The target is a 2Fe-2S ferredoxin-type domain-containing protein from Zavarzinia. Its binding site spans several strands, a short helix and the loops nearby, and the binder is a nanobody.

Target sequence: MAFRVKLPQFEVEIEVPRGMTILDAALDEDLDYPFFCRGGTCGRCKSVLVSGAVDLKPYAGFALTEREAAAGLILACRALPQADCEVTFLDAPATPG

Starting nanobody: QVQLQESGGGLVQPGGSLRLSCAASGFTFGEYYMSWVRQAPGEGREWVSDIYEDGDLTFYADSVKGRFTIARDNVKNTLYLLMDSLKSDDTAVYYCARKDVERRGRRYTIYAHWGQGTQVTVSS

This is the structural model for those sequences.
């Protein structure tokens, strides 16, 4: 089964097969989704889960802190959709508020 | 009952400014992360900004950085979005949202409580 993931920053909705991360599916569609490590240790793929549900594969706590996770931030490189989702990447931490 | 009521939208010219407000009731406002999200006609919802419970940390989408400011008043139970230098691309319905993050191990589920939205139109 696949889930639909809206990526408004790219103005598309992509299909993410069961077992595939949001990042990998976005890269398969040639979208310029921010990443560096693809393994949950750098935080470059940090994103807001606007709606939906995901299972997060293991990741490093310095890449996504407990406070960030409690606010609904995810790592797209570790996120396996469990429902249709909407996700918006952050340009963190190089983005001043 | 959780209630969120947005106001302050309207028609403005490019380069103009607006202040959106979101009145919250039915929950302990200062204990929750709050968000602004927008939806243009025919588009999906676009996250705009988040603010932590006490207002000490804020995040902005790239499309609004340097132009929008999120703020909260936990005494008045009100969330704000101060929008400057508005562009036609900012035309959308703006929603205030309380996001509850349910966590069971590594499974994250978002339960969102949305307001009804307020229309912002940027047109010359």
């Amino acid at each position: 089964m696949a889930f639909r993931v809206k990526l408004p920053q790219f103005e598309v909705e992509i299909e993410v097969p069961r077992g595939m991360t949001i990042l990998d599916a976005a890269l398969d569609e040639d979208l310029d989704y921010p990443f560096f490590c693809r393994g949950g240790t750098c935080g470059r793929c940090k994103s807001v889960l606007v709606s939906g549900a995901v299972d997060l594969k293991p990741y490093a706590g310095f890449a996504l802190t407990e406070r960030e996770a409690a606010a609904g931030l995810i790592l797209a490189c570790r996120a396996l959709p469990q429902a249709d989702c909407e996700v918006t990447f952050l340009d963190a931490p190089a983005t001043p508020g | 009952q959780v209630q969120l009521q947005e106001s302050g939208g309207g028609l403005v010219q490019p380069g103009g400014s607006l202040r959106l407000s979101c009145a919250a009731s039915g929950f302990t406002f200062g204990e929750y992360y709050m968000s602004w999200v927008r939806q243009a006609p025919g588009e999906g919802r676009e996250w705009v900004s988040d603010i932590y419970e006490d207002g000490d940390l804020t995040f902005y989408a790239d499309s609004v950085k340097g132009r929008f400011t999120i703020a909260r008043d936990n005494v008045k139970n009100t969330l704000y979005l101060l929008m400057d230098s508005l562009k036609s691309d900012d035309t959308a319905v703006y929603y205030c949202a309380r996001k509850d993050v349910e966590r069971r191990g590594r499974r994250y589920t978002i339960y969102a409580h949305w307001g009804q939205g307020t229309q912002v139109t940027v047109s010359s």

Every complex described here is a computed model, and every binding outcome is a prediction drawn from such models, not a measurement. Residues are numbered sequentially along each chain, not by an antibody scheme. Each step makes one or more substitutions in the reference, the best design so far, and is compared with it. The starting nanobody is the first reference.

Q: What does Y108V, in the binder's CDR3 loop, do?

A: The variant is expected to be a weaker binder and is set aside. Tyr108 pairs its backbone with target Val54, rests against target Leu56 and Ala69, and hydrogen-bonds to target Tyr59. The valine variant cannot be placed reliably on the target, so it is unclear which of these, if any, explains the result.

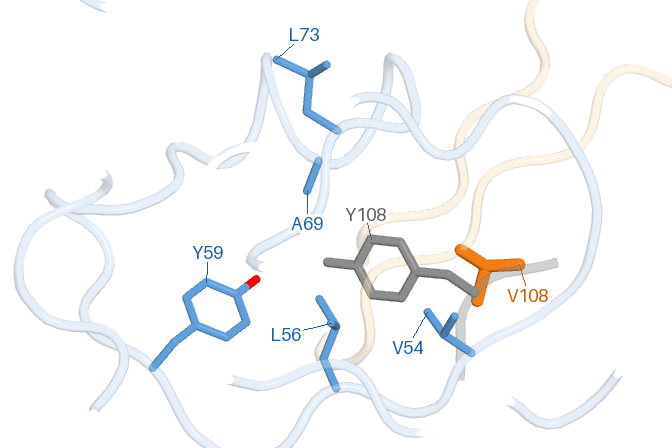
Y108V laid onto the earlier pose, with the old side chain gray, the new one orange, and target Val54, Leu56, Tyr59 and Ala69 blue. Each close-up shows one of several predicted models, with close polar atoms joined by dashes; the text follows the consensus of the predictions, so the two can differ.

Q: How does K99V, at the start of CDR3, fare?

A: It is expected to make a weaker binder, so lysine stays. Lys99 only grazes target Val48, Leu49 and Val50. Valine might seem suited to such hydrophobic neighbors, but its complex is too uncertain to show what changes.

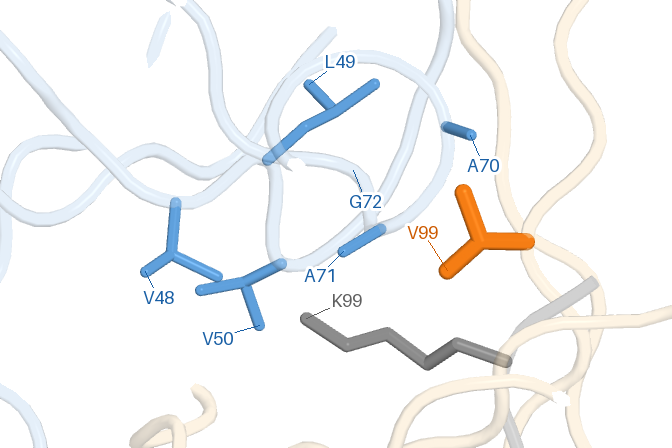
K99V beside target Val48 to Val50 and Ala70 to Gly72.

Q: What about D54Y in CDR2?

A: Predicted binding is about the same, and the reference stands. Binder Asp54 forms a salt bridge with target Arg67, which tyrosine hardly reaches, while binder Tyr108 gains contact with target Ile74. The bridge may be dispensable because binder Glu53 and Asp56 also pair with that arginine.

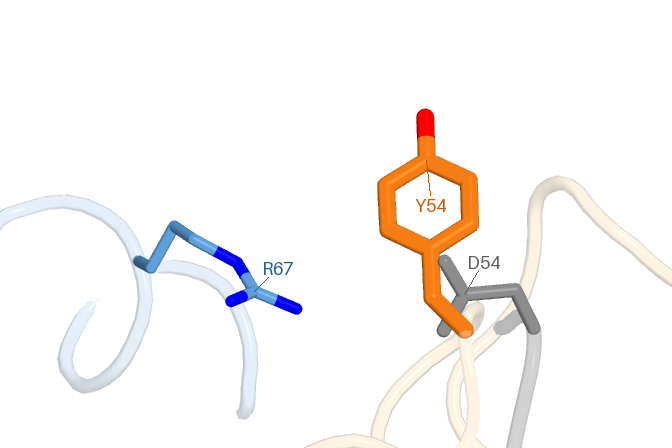
D54Y near target Arg67.

Q: What happens with K99W?

A: This variant is expected to be a weaker binder and is dropped. Lysine's light contact with target Val48 to Val50 again gives way to an unreliable model. With both a small and a large hydrophobic residue faring worse, the position may prefer a flexible chain with a polar tip.

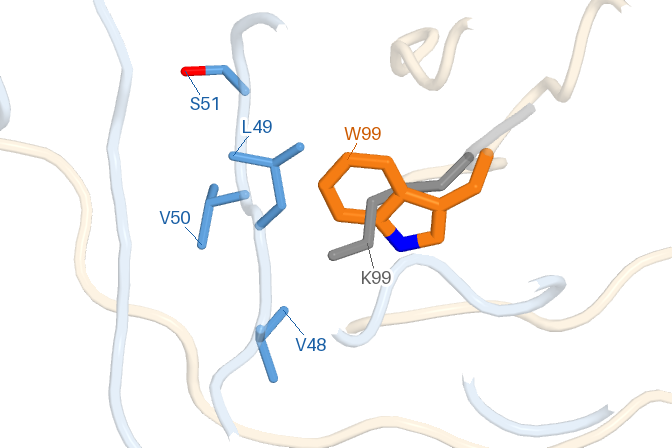
K99W laid onto the earlier pose, with target Val48 to Ser51.

Q: What follows from A112Y, near the end of CDR3?

A: The result is expected to be a much stronger binder and becomes the reference. Ala112 has no lasting contact with the target, whereas tyrosine lies against target Val50 and hydrogen-bonds to its backbone. Binder Lys99 and Arg106 also gain hydrogen bonds to the backbones of target Leu49 and Leu56, respectively. Tyrosine probably suits this strand because its ring can cover a hydrophobic side chain while its hydroxyl can reach an exposed backbone group.

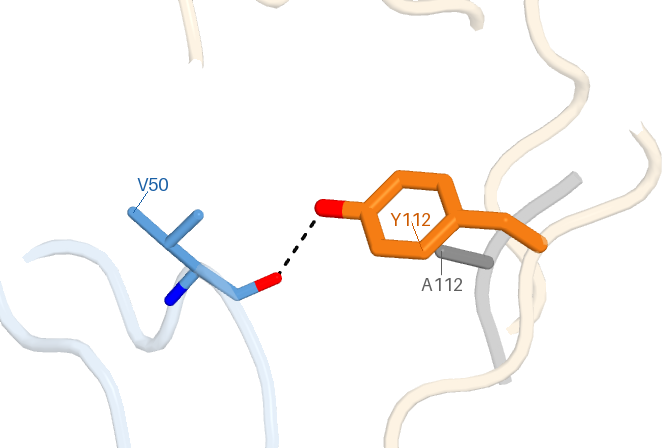
A112Y beside target Val50.

Q: With Tyr112 in place, what does R106F do in CDR3?

A: It is expected to give a comparable binder and is not kept. Phenylalanine preserves the backbone-to-backbone hydrogen bond with target Leu56 but loses arginine's additional bonding and packing there. The main-chain pairing appears to matter more than those side-chain contacts.

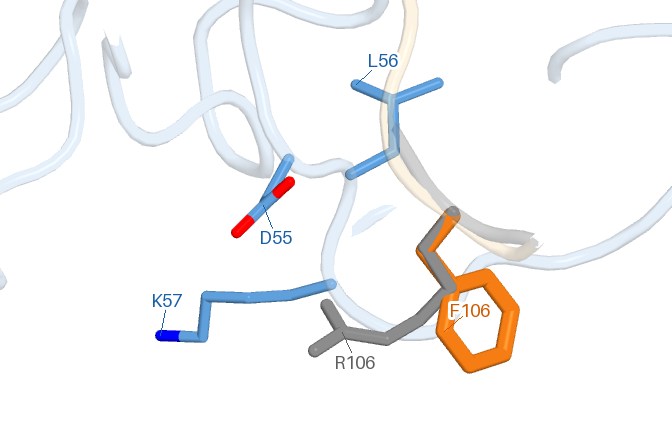
R106F with target Asp55, Leu56 and Lys57.

Q: How does CDR3 respond to V101W?

A: A much weaker binder is expected, so valine remains. Val101 nestles against target Ala70, Ala71 and Gly72 at the helix's end. Tryptophan engages only Ala70, through packing and a hydrogen bond to its backbone. Binder Lys99 switches its hydrogen bond from target Leu49 to Ala71, and binder Ile110 loses target Ser51, suggesting that the bulky ring displaces the surrounding loop.

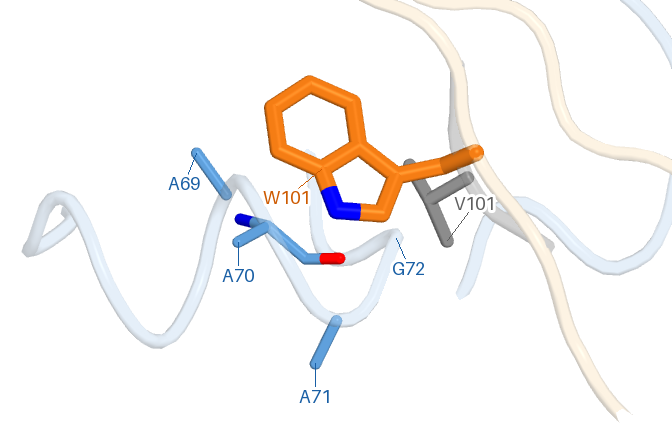
V101W with target Ala69 to Gly72.

Q: What comes of the CDR3 pair R106K/I110N?

A: The variant is expected to be a much weaker binder, and neither substitution is kept. Lys106 retains backbone pairing with target Leu56 but trades arginine's other contacts there for target Asp55. Ile110 sits against target Leu49 and Ser51; asparagine loses Ser51, adds a hydrogen bond to the Leu49 backbone and still pairs with target Gly52. Binder Lys99 again shifts from target Leu49 to Ala71. Losing hydrophobic bulk at 110 is a plausible cause, though this step does not isolate it.

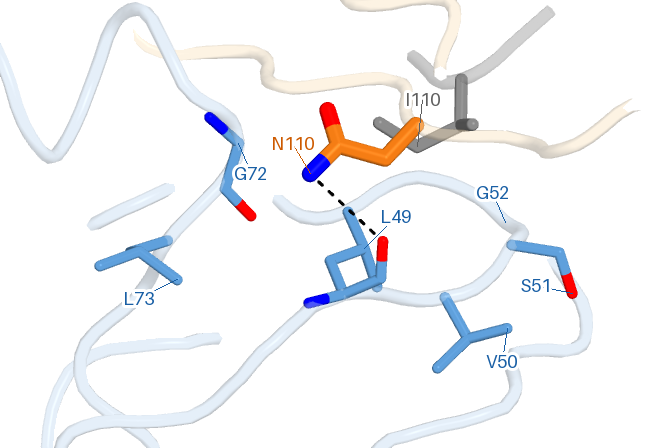
I110N with target Leu49 to Gly52, Gly72 and Leu73.

Q: And D56P/Y108G, which alters both CDR2 and CDR3?

A: Expected binding hardly changes, and the reference stays. Proline gives up binder Asp56's salt bridge to target Arg67. Glycine loses the ring's contacts with target Leu56 and Ala69 but keeps the backbone bond to target Val54. Binder Arg106 newly meets target Lys57 and Tyr59, perhaps compensating. A ring at 108 thus seems optional in this setting, which differs from that of Y108V in having Tyr112 and Pro56.

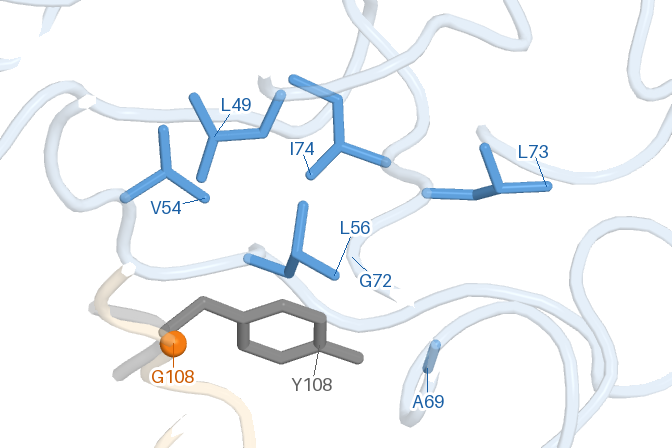
Y108G with target residues including Val54, Leu56, Ala69 and Ile74.

Q: What is the effect of Y112N?

A: Asparagine is expected to make a weaker binder, so Tyr112 stays. The shorter side chain only brushes target Val50, losing both the packing and the hydrogen bond. A polar group apparently needs more reach to be useful here.

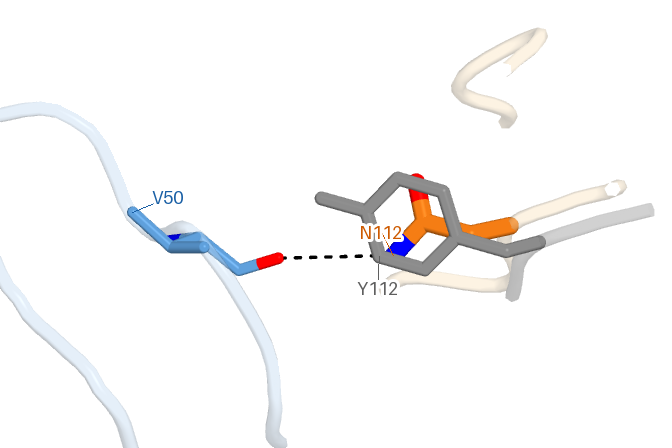
Y112N beside target Val50.

Q: How does F59M/R106Y compare?

A: It is expected to be a similar binder and is not carried forward. In CDR2, Phe59 covers target Val48, Leu73 and Leu90, and methionine, also hydrophobic, keeps the leucines. Tyr106, like phenylalanine before it, holds only the backbone pairing with target Leu56. Each position seems to retain its main function.

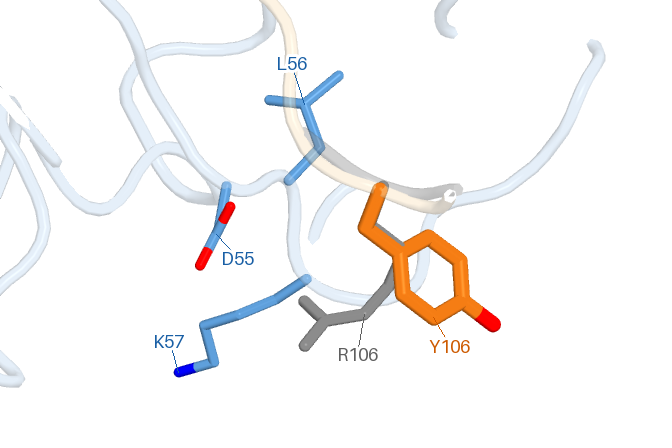
R106Y with target Asp55, Leu56 and Lys57.

Q: What does R103K/T109G do within CDR3?

A: The pair is expected to yield a weaker binder and is discarded. Arg103 forms a salt bridge with target Glu66 and touches Ala69, while lysine, despite its equal charge, holds neither. Glycine largely loses Thr109's contact with target Ala53. Binder Arg107 also loses its polar bonds to target Asp55 and Gln82, and binder Lys99 moves from target Leu49 to Ala71. Shorter reach at 103, a looser backbone at 109, or both could be responsible.

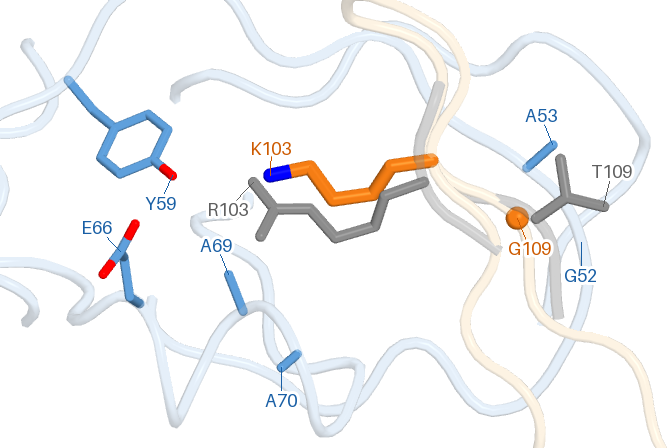
R103K/T109G with target residues including Gly52, Ala53, Glu66 and Ala69.

Q: What about Y52S/R106N, in CDR2 and CDR3?

A: This design is expected to be a stronger binder, and both substitutions enter the reference. Tyr52 leans on target Arg67 and Ala71; serine instead hydrogen-bonds to Arg67, which binder Leu57 now touches too. Asn106 preserves arginine's hydrogen bonding to target Leu56 while its packing shifts to target Asp55. Compact polar residues may fit these polar partners well, but the gain cannot be assigned to either alone.

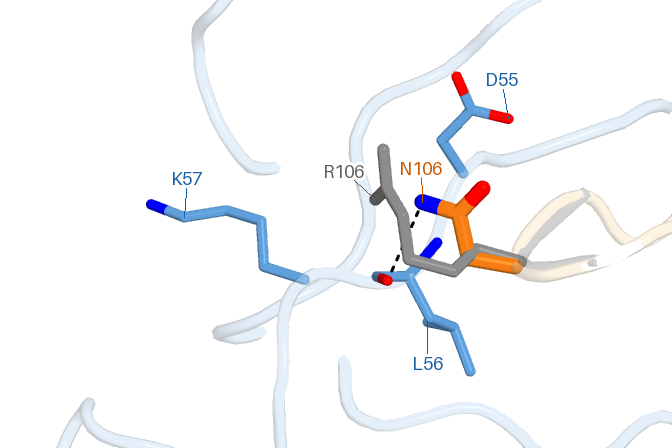
R106N with target Asp55, Leu56 and Lys57.

Q: What happens one residue along, with R107I?

A: An equivalent binder is expected, and arginine is retained. Isoleucine still touches target Asp55 but loses the salt bridge to it and all contact with target Gln82. Binder Leu57 and Asn106 lose some contacts as well. These losses do not explain the even result, though exposed salt bridges often contribute little because water competes for the charges.

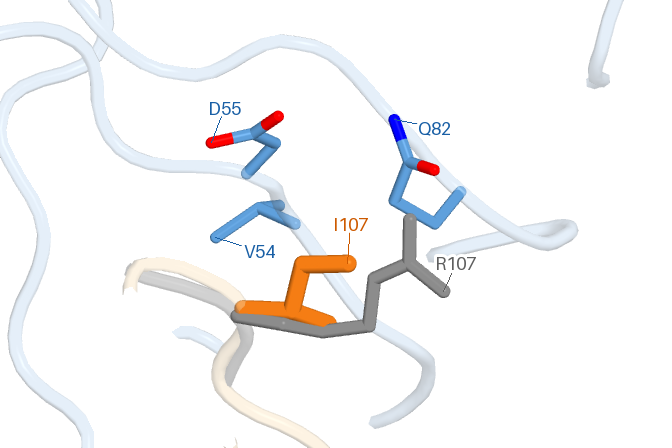
R107I with target Val54, Asp55 and Gln82.

Q: How does T109Y fare?

A: The variant is expected to be a weaker binder, so threonine stays. Both residues lie against target Ala53. Elsewhere, binder Tyr108 gains packing with target Val54 and binder Asn106 loses target Asp55. The contacts offer no clear explanation.

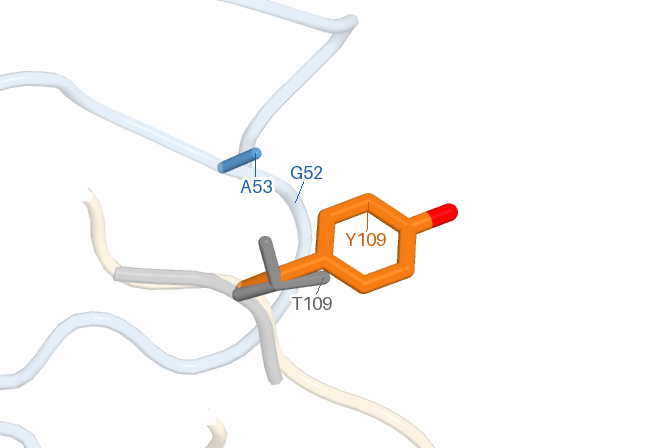
T109Y beside target Gly52 and Ala53.

Q: What does Y108W change?

A: Binding is predicted to stay level, and Tyr108 remains. Tryptophan keeps the backbone bond to target Val54 and spreads beyond target Leu56 and Ala69 to Tyr59, Leu64 and Ile74, but loses the hydrogen bond to Tyr59. Covering more hydrophobic surface brings no evident benefit here.

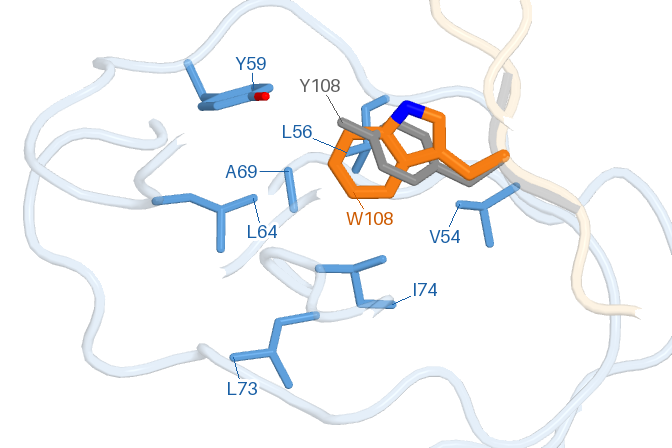
Y108W with target residues including Leu56, Tyr59, Leu64, Ala69 and Ile74.

Q: What results from V101Y/I110N?

A: It is expected to be a much weaker binder, leaving the reference unchanged. Tyr101 keeps valine's contacts with target Ala70 and Gly72 and adds packing and a hydrogen bond at Ala69. Asn110 again exchanges target Ser51 for a bond to the Leu49 backbone. Farther away, binder Trp47 shifts from target Val50 to Leu90, binder Phe59 loses Leu90, and binder Asp62 loses its hydrogen bond to target Gln9. Bulk at 101 and polarity at 110 are both suspects, and the new hydrogen bonds apparently fail to offset the disturbance.

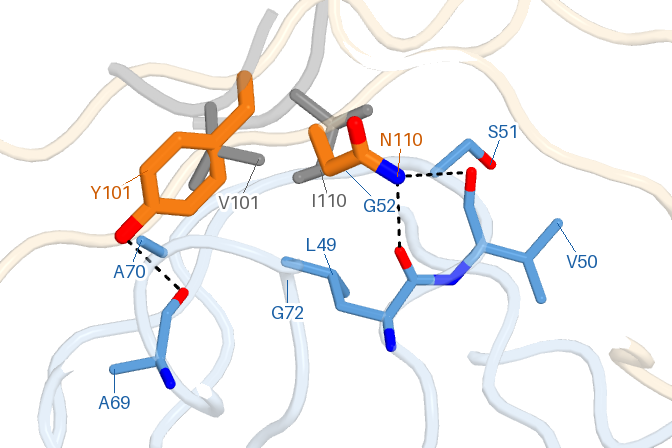
V101Y/I110N with target Leu49 to Gly52, Ala69, Ala70 and Gly72.

Q: What does Y33V do in CDR1?

A: The variant is expected to be a stronger binder and becomes the reference. Tyr33 contacts target Ala70 and Ala71, and valine keeps only Ala71. Meanwhile binder Leu57 gains target Glu68 and binder Tyr108 gains target Ile74. The smaller residue may let the neighboring loops settle more closely around the helix.

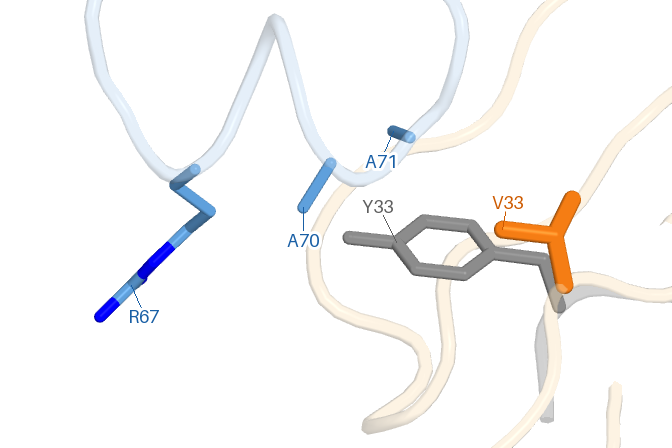
Y33V with target Arg67, Ala70 and Ala71.

The best design overall carries Y33V/Y52S/R106N/A112Y. It is expected to be a much stronger binder than the start, and its interface is modeled with confidence.

Final sequence: QVQLQESGGGLVQPGGSLRLSCAASGFTFGEYVMSWVRQAPGEGREWVSDISEDGDLTFYADSVKGRFTIARDNVKNTLYLLMDSLKSDDTAVYYCARKDVERRGNRYTIYYHWGQGTQVTVSS

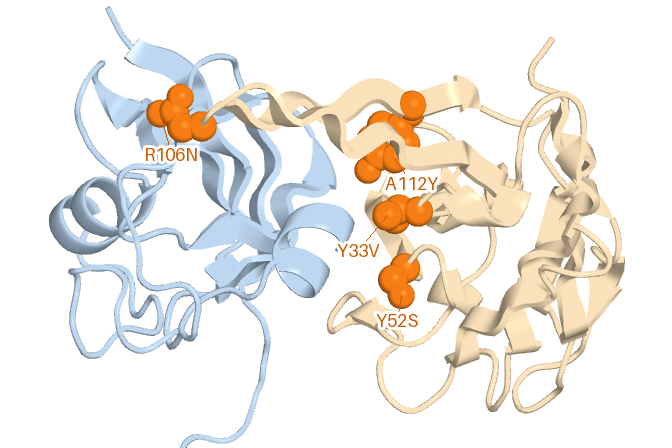
The final complex, with the target pale blue, the binder pale orange and the side chains that differ from the start as orange spheres.

Q: What does this target want from a binder?

A: The predictions favor a CDR3 whose backbone at 106, 108 and 110 pairs with target Leu56, Val54 and Gly52. The clearest side-chain preference is tyrosine at binder position 112, reaching target Val50. Around it, the favored binder residues are a flexible, polar Lys99, a compact Val101 and probably a hydrophobic Ile110, with Thr109 retained and Arg103 facing target Glu66. Binder Trp47 and Phe59 cover the hydrophobic patch around target Val48.

Near the target's helix, the models prefer a smaller residue, valine, at binder position 33, and they favor Ser52 together with Asn106. Binder positions 54, 106 and 107 tolerate change, as does 108 in some settings. The predictions argue against large rings at 101 or 109, valine or tryptophan at 99, valine at 108, short side chains at 112, R103K/T109G and the pairs containing I110N. Extra contacts at one residue are a poor guide to predicted affinity when they come at the expense of the rest of the interface.